The target is a phosphoglycerate mutase protein from Alphaproteobacteria, an enzyme family that works in sugar metabolism. The binder is a 64-residue minibinder.

Target sequence: MIYLLRHGETVWNTLGRFQGQKDSPLTTQGIEQADFVAEVLHCELAGDLRSFEMQVSPLGRTRETACRVQRLLPLVSTEDARLMEVTVGSWDGMTKFEIEAEYPGALQGSDIFNWYFKSPDGESFEDACDRAKAWLTRVQRPTVAISHGLFGRIMRGVYAGLSKREMLELPVPQDGLYRLHEGEISYIDG
Starting binder sequence: RRRFRYYFVSPDGRRFEIRDQRDFFRLMDALGEDYLFDISVNFHDRGMSVAEFDALLDAYRASR

Modelled complex:
């Protein structure tokens, strides 16, 4: 059983910057989101807390979110680089407008689902899927995982056997969590 | 506190915070549909589903 969380809102989220493997701090709302999701998770785990561990992406925003969760849920926690956001390479931290200005034509023919993978030095879709599979096969006990938006879609899609298009269309809310259990995915928001 | 909260920053630096459908209508009235693709990408990255965005857009177009 896996509970998958996205980090709370960050400053760069409010600026339209795709963070990739760079970082910005949680906003006040991001902290509130993390605290709320911790409460939802607490209710989910109430009678079973000691069977769970927490695994956290090592990026600052996911560490900050994990700190908020641990204030309510004192889980044994480790970091795992396999949970990091997809990097878009040299485009990490840029807005789409900045990418278009710096790299004219690079986003031509892209759509809202595939533009992330147009970067010439970013992580491929296939490598991101492989990373998700590698992490999923290593889960040996009930786990709370704190990860990111785009990688969270890929993780859920790999778990459920979705096509590339189906997984990239998945929502990535910051005010709830996903339960992955026995081949099924449920959204839980309290 | 769960909130419907999204953001858009136009290329000329105008900042929009979208907390409800009314704010979305103001964004669309201010910018027209020239940035619709970029708005949809930003909202999707912030966690809005395709279906939710399409519903907002449909509501806007129906109200005009």
């Amino acid at each position: 059983m896996i509970y998958l969380l996205r980090h709370g809102e960050t400053v760069w989220n409010t600026l339209g910057r795709f963070q990739g493997q760079k970082d910005s701090p949680l906003t006040t709302q991001g902290i509130e989101q993390a605290d709320f999701v911790a409460e939802v998770l607490h209710c989910e785990l109430a009678g079973d807390l000691r069977s769970f561990e927490m695994q956290v992406s090592p990026l600052g925003r996911t560490r900050e979110t994990a700190c908020r969760v641990q204030r309510l849920l004192p889980l044994v926690s480790t970091e795992d680089a396999r949970l990091m956001e997809v990097t878009v390479g040299s485009w990490d931290g840029m807005t789409k407008f900045e990418i278009e200005a710096e790299y004219p034509g690079a986003l031509q023919g892209s759509d809202i689902f595939n533009w992330y993978f147009k970067s010439p030095d970013g992580e491929s879709f296939e490598d991101a899927c492989d990373r998700a599979k590698a992490w999923l096969t290593r889960v040996q006990r009930p786990t709370v995982a704190i990860s990111h938006g785009l990688f969270g879609r890929i993780m859920r899609g790999v778990y459920a056997g979705l096509s590339k298009r189906e997984m990239l269309e998945l929502p990535v809310p910051q005010d709830g969590l996903y339960r992955l259990h026995e081949g099924e995915i449920s959204y839980i928001d309290g | 506190r769960r909130r419907f909260r999204y953001y858009f920053v136009s290329p000329d630096g105008r900042r929009f915070e979208i907390r409800d459908q009314r704010d979305f209508f103001r964004l669309m009235d201010a910018l027209g549909e020239d940035y619709l693709f970029d708005i949809s990408v930003n909202f999707h990255d912030r966690g809005m589903s395709v279906a939710e965005f399409d519903a907002l857009l449909d509501a806007y177009r129906a109200s005009r």

How does the starting design sit? The second helix of the binder does most of the work. Its F37 and V41 pack around the target's K96 and I112, D38 forms a salt bridge with K96, H44 holds R153 and the backbone of L168, and R46 forms a salt bridge with the target's E9. The first strand adds Y7 against E9 and T14, F8 against F97 and V9 against L15. In the loops, R5 hydrogen-bonds to Q29 and P11 rests on F97.

Every structure and every change in binding described here is a model's computation, not a laboratory observation. Each round swaps residues in the best design so far, and the result is compared with that design.

Round 1: V9I/D38N/V50M

I need a binder at least as good as the best design so far. Does V9I/D38N/V50M clear that bar? Before the swaps, the binder's V9 packs on the target's L15 and V50 on F113. D38 pairs with K96 and lies against F97, but also sits near the like-charged E100.

Result: No, it is predicted to fall short. The model settles on no reliable pose, so the new contacts can't be read. Asparagine has no charge to pair with K96, which may contribute, but the three swaps can't be separated.

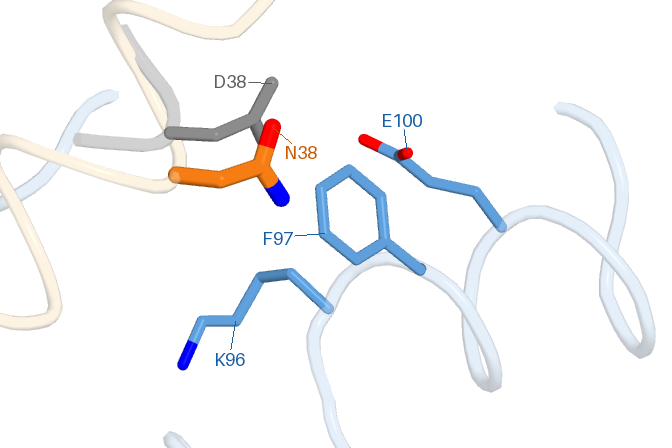
Close-up of D38N near the target's K96, F97 and E100, with the old side chain gray, the new one orange and the target's residues blue. Only one of the repeated predictions is pictured each time, with dashes for its possible hydrogen bonds; the text counts only contacts that most of the models share.

Round 2: D45E

Is D45E likely to gain or lose affinity for the target? The binder's D45 sits on the second helix, where its backbone hydrogen-bonds to the target's R6 and its side chain makes no listed contact.

Result: Likely neither; predicted affinity holds, and the best design so far stays as it is. E45 keeps the backbone bond, packs on F18 and Y116, and hydrogen-bonds to Y116. Why these extra contacts bring no predicted gain isn't clear from the structure.

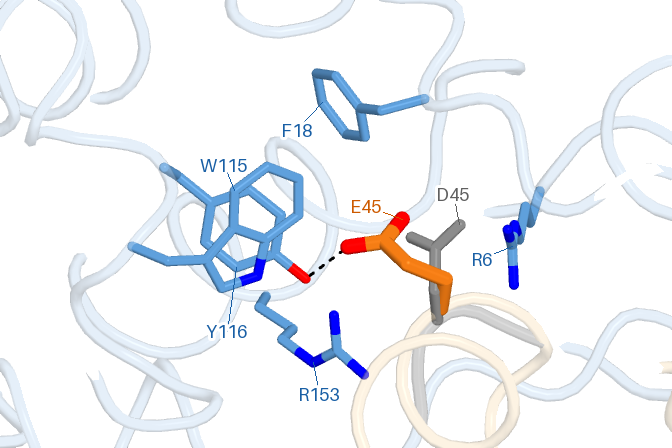
Close-up of D45E with the target's R6, F18, W115, Y116 and R153.

Round 3: D38E

What does D38E do to complex formation with the target? D38 still has its salt bridge with K96, its packing on F97 and its uneasy closeness to E100.

Result: Complex formation is predicted to be favoured, so E38 is carried forward. The glutamate packs on F97 and no longer sits close to E100, but the salt bridge with K96 is gone too. Less repulsion from E100 may outweigh that loss, though the contacts alone don't prove it.

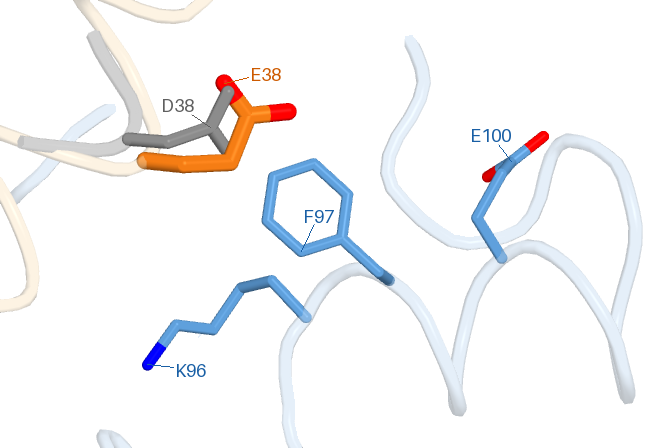
Close-up of D38E with the target's K96, F97 and E100.

Round 4: F8W/F37H/R46H

Is binding to the target diminished in the F8W/F37H/R46H variant? F8 packs on F97, and F37 on S110, D111, I112 and W115. R46 forms a salt bridge with E9, packs on E9 and N13, and hydrogen-bonds to N13 and Q174.

Result: Yes, it is predicted to be greatly diminished, and none of the swaps is kept. No dependable pose emerges. Histidine is smaller and more polar than phenylalanine, so position 37 may lose greasy packing, but the round can't single out one swap.

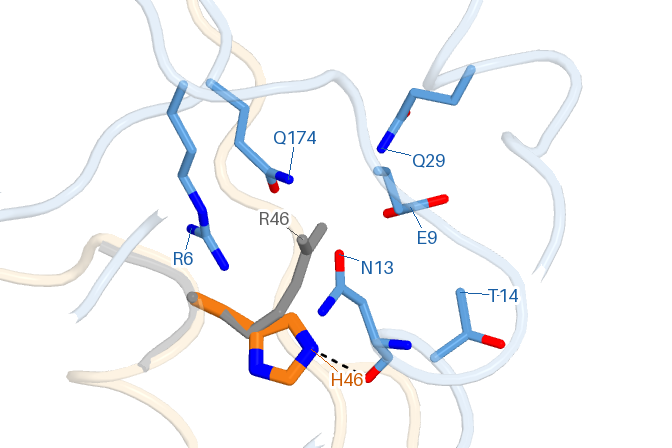
Close-up of R46H with the target's R6, E9, N13, T14, Q29 and Q174.

Round 5: H44Q

What's the binding outcome of H44Q? H44 packs on I112, F113, R153 and E169. Its backbone hydrogen-bonds to R153, and its side chain bonds to R153 and to the backbone of L168.

Result: A predicted reduction, so H44 stays. Q44 only grazes I112, F113, R153 and V172, and its hydrogen bonds are gone. Elsewhere, Y7 loses E9 and V9 loses L15, while V50 gains packing on E169. Glutamine is polar but has no aromatic ring, which may be why it holds this spot less well.

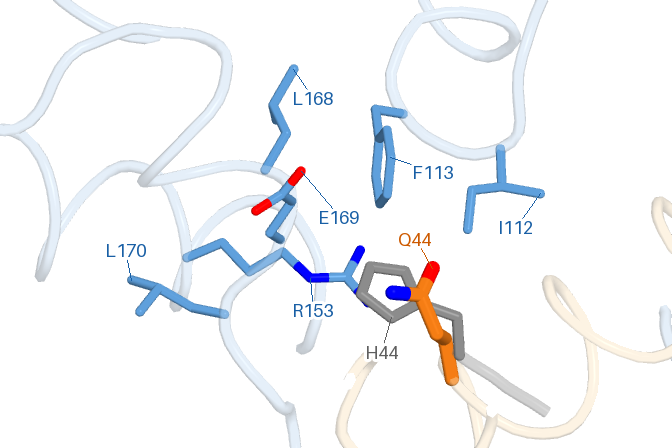
Close-up of H44Q with the target's I112, F113, R153, L168, E169 and L170.

Round 6: R2N

Does R2N give a binder at least as good as the best design so far? R2, in the loop at the start of the chain, packs on D175 and D189 and forms salt bridges with both.

Result: Yes, it is predicted to match it, without replacing it. N2 merely brushes Q29, both salt bridges vanish, and R46 loses its hydrogen bond to N13. The likely inference is that R2's charge pairs add little to the predicted strength.

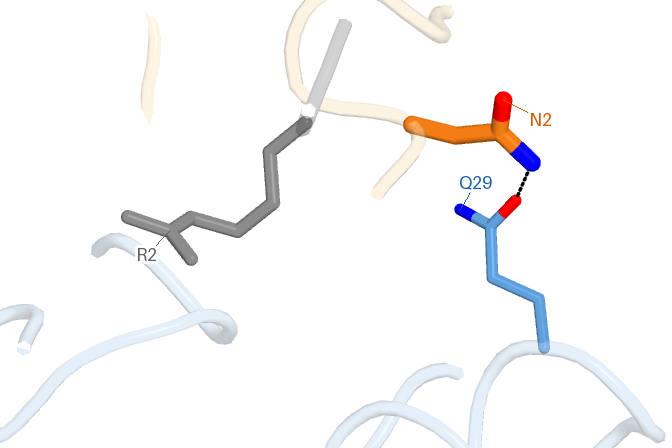
Close-up of R2N with the target's Q29, the old binder laid onto the new pose.

Round 7: R2K

Is R2K likely to gain or lose affinity? The starting point is the same R2, paired with D175 and D189, but this swap keeps the positive charge.

Result: Likely neither; affinity is predicted to hold, and R2 remains. K2 finds no lasting contact with the target, and R46 again loses its bond to N13. As with asparagine, the model seems to place little weight on this position.

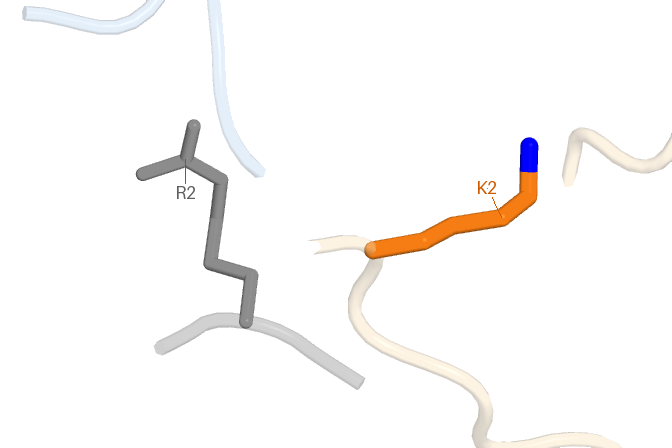
Close-up of R2K, the old binder laid onto the new pose, with no target residue close enough to be drawn.

Round 8: Y7S/R46L/G47F

What do these three swaps do to complex formation? Y7 packs on E9 and T14 and hydrogen-bonds to E9. R46 holds E9, N13 and Q174, and G47 lightly touches P171, V172 and P173.

Result: Complex formation is predicted to be disfavoured, and the swaps are dropped. S7 keeps only T14. L46 packs on N13, with a backbone bond to R6, and F47 packs on P173. F4 gains Q29, E32 and Q33, while F8 loses F97. Losing both polar links to E9 may cost more than the new packing returns, though the swaps came together.

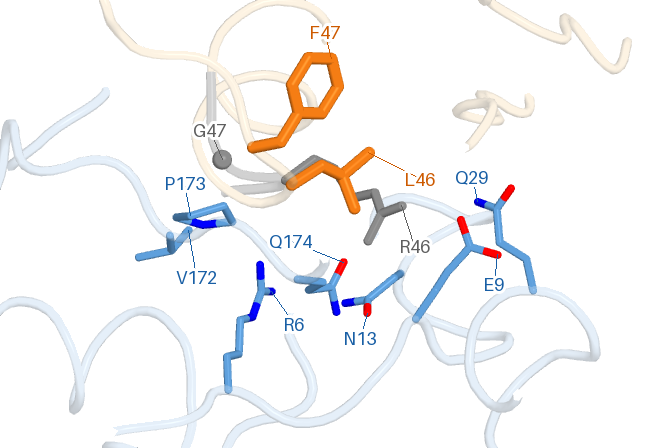
Close-up of R46L and G47F with the target's R6, E9, N13, Q29, V172, P173 and Q174.

Round 9: R5M/Y7F/D45M

Is binding diminished in the R5M/Y7F/D45M variant? R5 hydrogen-bonds to Q29, Y7 bonds to E9 and packs on E9 and T14, and D45 offers its backbone bond to R6.

Result: No; it is predicted to be enhanced, and all three swaps are carried forward. M45 keeps the backbone bond and packs on G16, F18, W115 and Y116. F7 keeps its packing without the hydrogen bond, and M5 hardly meets Q29. H44 gains a bond to Y116 and R15 one to the backbone of T14, while N42 loses K96, R46 loses N13, and E38 again sits near E100. Methionine's greasy side chain probably suits the aromatic surroundings of position 45, but credit can't be assigned within the trio.

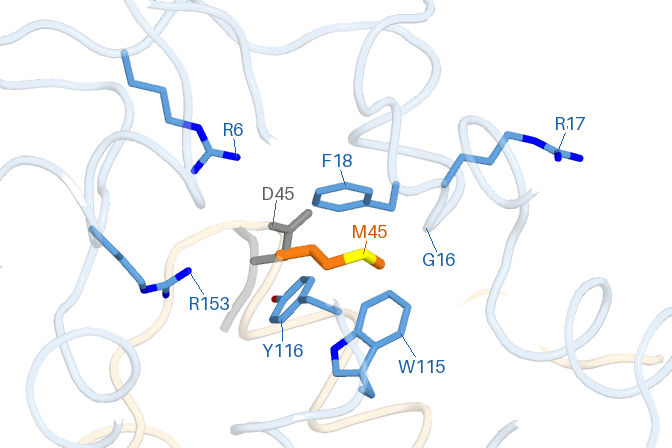
Close-up of D45M with the target's R6, G16, R17, F18, W115, Y116 and R153.

Round 10: N42D/H44Q/S49A

What's the binding outcome of N42D/H44Q/S49A? N42 just touches G16, and S49 packs on P171. H44 packs on I112, Y116 and R153, with side-chain bonds to Y116 and the backbone of L168 and a backbone bond to R153.

Result: A predicted reduction, so none is kept. D42 gains a salt bridge with K96, and F37 packs on I112 and W115. But Q44 loses Y116, A49 loses P171, and M45 loses W115 and Y116. The weaker hold around Y116 may matter most, though the swaps aren't separated.

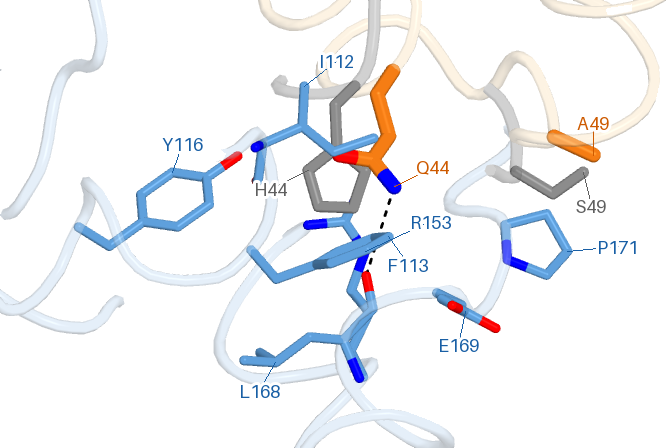
Close-up of H44Q and S49A with the target's I112, F113, Y116, R153, L168, E169 and P171.

Round 11: P11E/D34E/H44Q

Does P11E/D34E/H44Q do at least as well as the best design so far? P11 packs on F97, D34 has no lasting contact, and H44 holds I112, Y116, R153 and L168 as before.

Result: No, it is predicted to fall far short. No trustworthy pose appears. A glutamate at position 11 could be repelled by the target's nearby E100, but that is only one possible cause among three swaps.

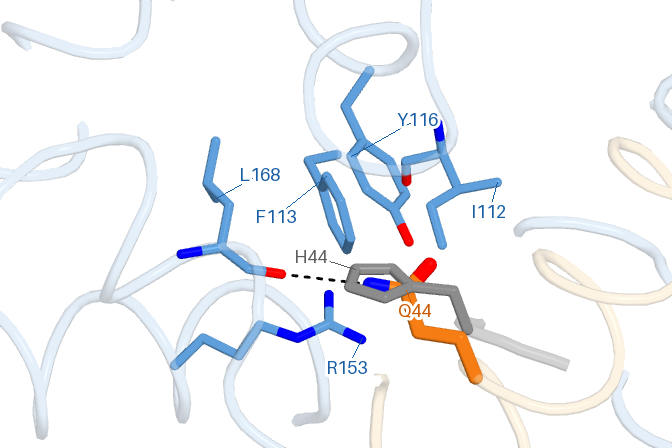
Close-up of H44Q with the target's I112, F113, Y116, R153 and L168.

Round 12: M5Q/Y35F/H44R

Is this variant likely to gain or lose affinity? M5 slightly touches Q29, Y35 packs on F97, and H44 keeps its network around Y116, R153 and L168.

Result: Likely to lose affinity, by a large predicted margin. The pose is again too uncertain to read. Arginine at position 44 would place a positive charge near the target's R153, a plausible source of repulsion, but the other swaps may share the blame.

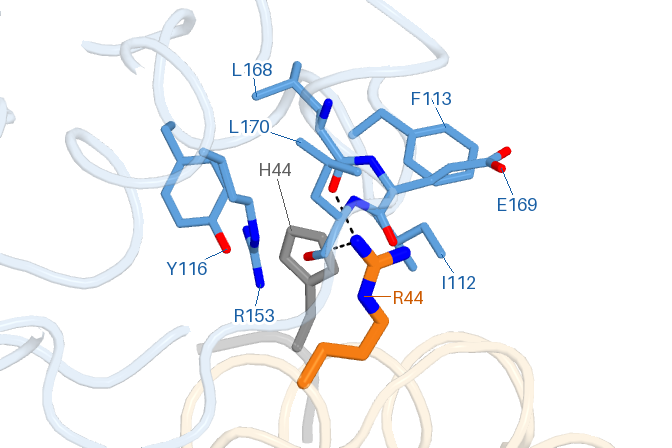
Close-up of H44R with the target's I112, F113, Y116, R153, L168, E169 and L170.

Round 13: P11R/E38Y/R46N

How does P11R/E38Y/R46N affect complex formation? P11 packs on F97. E38 does too, but lies near the like-charged E100. R46 forms a salt bridge with E9, bonds to Q174, and has a backbone bond to R6.

Result: Complex formation is predicted to be strongly favoured, and all three swaps are carried forward. R11 keeps F97 and adds a salt bridge with E100. Y38 packs on K96, F97 and E100 and hydrogen-bonds to E100. N46 gives up E9 and Q174 but keeps the backbone bond, packs on N13 and bonds to its backbone. M45 gains K96, while F8 loses F97. Turning E100 from a repelling neighbour into a partner is the likeliest reason, shared among swaps made together.

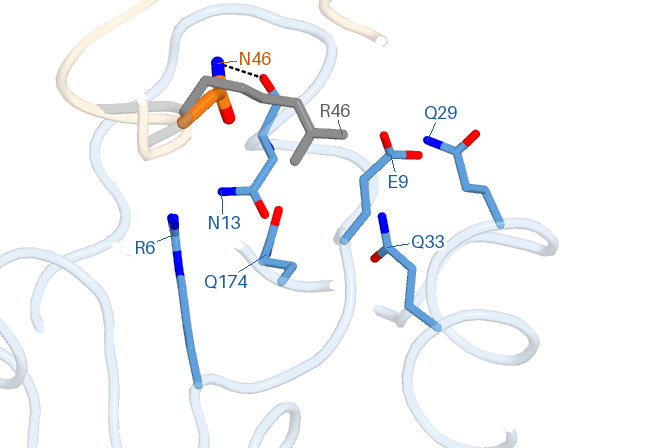
Close-up of R46N with the target's R6, E9, N13, Q29, Q33 and Q174.

Round 14: M5R/F7W/M45D

Is binding diminished in the M5R/F7W/M45D variant? M5 barely reaches Q29, and F7 packs on T14. M45 packs on G16, F18, K96, W115 and Y116, with its backbone bonded to R6.

Result: Yes, it is predicted to be greatly diminished, and the swaps are discarded. The binder shifts, and none of the three new residues keeps a steady contact. V41 loses K96 and H44 loses Y116. Charged aspartate can't replace methionine's greasy packing, which may be part of the cause.

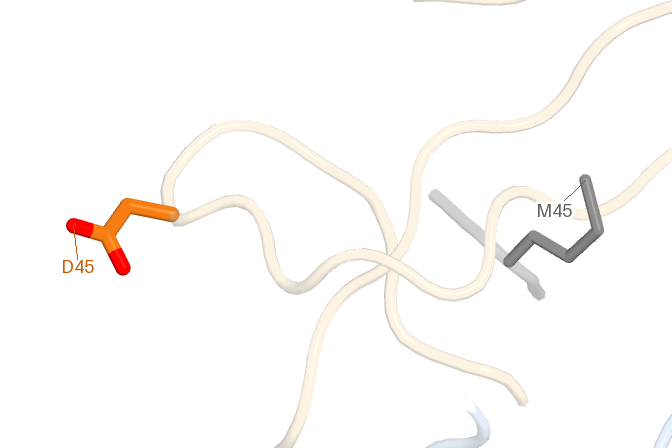
Close-up of M45D, the old binder laid onto the new pose, with no target residue close enough to be drawn.

Round 15: M45F

What's the binding outcome of M45F? This swap tests position 45 alone, where M45 packs on G16, F18, K96, W115 and Y116.

Result: A large predicted reduction, so M45 stays. F45 keeps the backbone bond to R6 but packs on R6, F18, G149 and L150 instead. H44 loses Y116 and R15 loses the backbone of T14, while R1 gains a salt bridge with D189 and F4 gains Q29. A rigid ring probably fits less well here than flexible methionine, even though both are greasy.

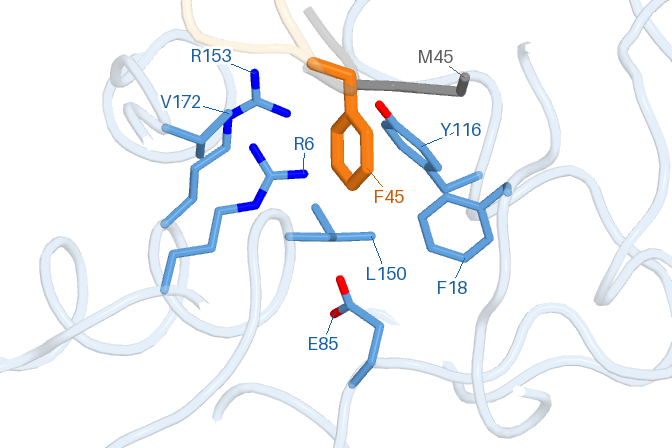
Close-up of M45F with the target's R6, F18, E85, Y116, L150, R153 and V172.

Round 16: N42S/H44Y/M48E

Does N42S/H44Y/M48E do at least as well as the best design so far? N42 grazes G16, H44 holds Y116, R153 and L168, and M48 makes a backbone bond to R153.

Result: No, it is predicted to fall far short. The model offers no firm pose. Tyrosine is bulkier than histidine and may not fit at position 44, but the round can't isolate it.

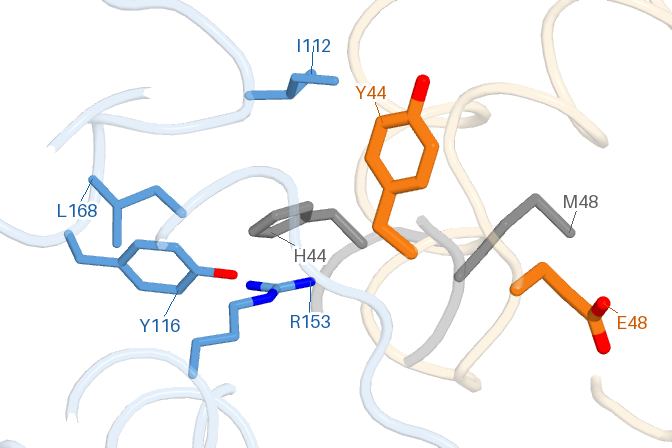
Close-up of H44Y and M48E with the target's I112, Y116, R153 and L168.

What does this target want from a binder?

The best design overall is the one from round 13, predicted to bind far better than the start. It carries R5M, Y7F, P11R, D38Y, D45M and R46N.

Final binder sequence: RRRFMYFFVSRDGRRFEIRDQRDFFRLMDALGEDYLFYISVNFHMNGMSVAEFDALLDAYRASR

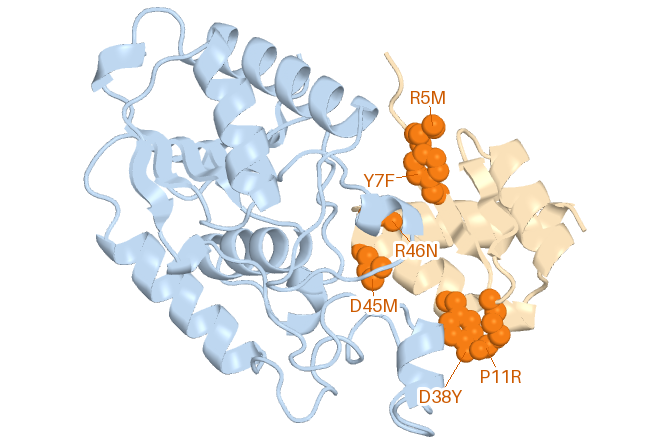
The whole final complex, target pale blue and binder pale orange, with the side chains that differ from the start as orange spheres.

Which positions carry the interface? Mostly the second helix. At position 44 the predictions favor histidine: glutamine alone lowers predicted binding, and every group of swaps that replaces H44 also does worse. At position 45 they favor a flexible, greasy methionine near F18, W115 and Y116. Phenylalanine alone is much worse there, and the return to aspartate fails in company.

What suits the patch around K96, F97 and E100? A tyrosine at position 38 and an arginine at position 11 are favored together, giving E100 both a hydrogen bond and a salt bridge. Asparagine at 38 and glutamate at 11 appear only in losing groups. At position 46, asparagine does well in that same winning group, so its own share is unknown.

What about the first strand? Phenylalanine at position 7 belongs to a winning group, while serine and tryptophan belong to losing ones. That hints at a medium-sized aromatic residue, without proving it.

What should be avoided? The predictions advise against disturbing H44, against a charge or a rigid ring in place of M45, and against adding negative charge near E100. Position 2 looks tolerant, since its salt bridges can go with little predicted cost.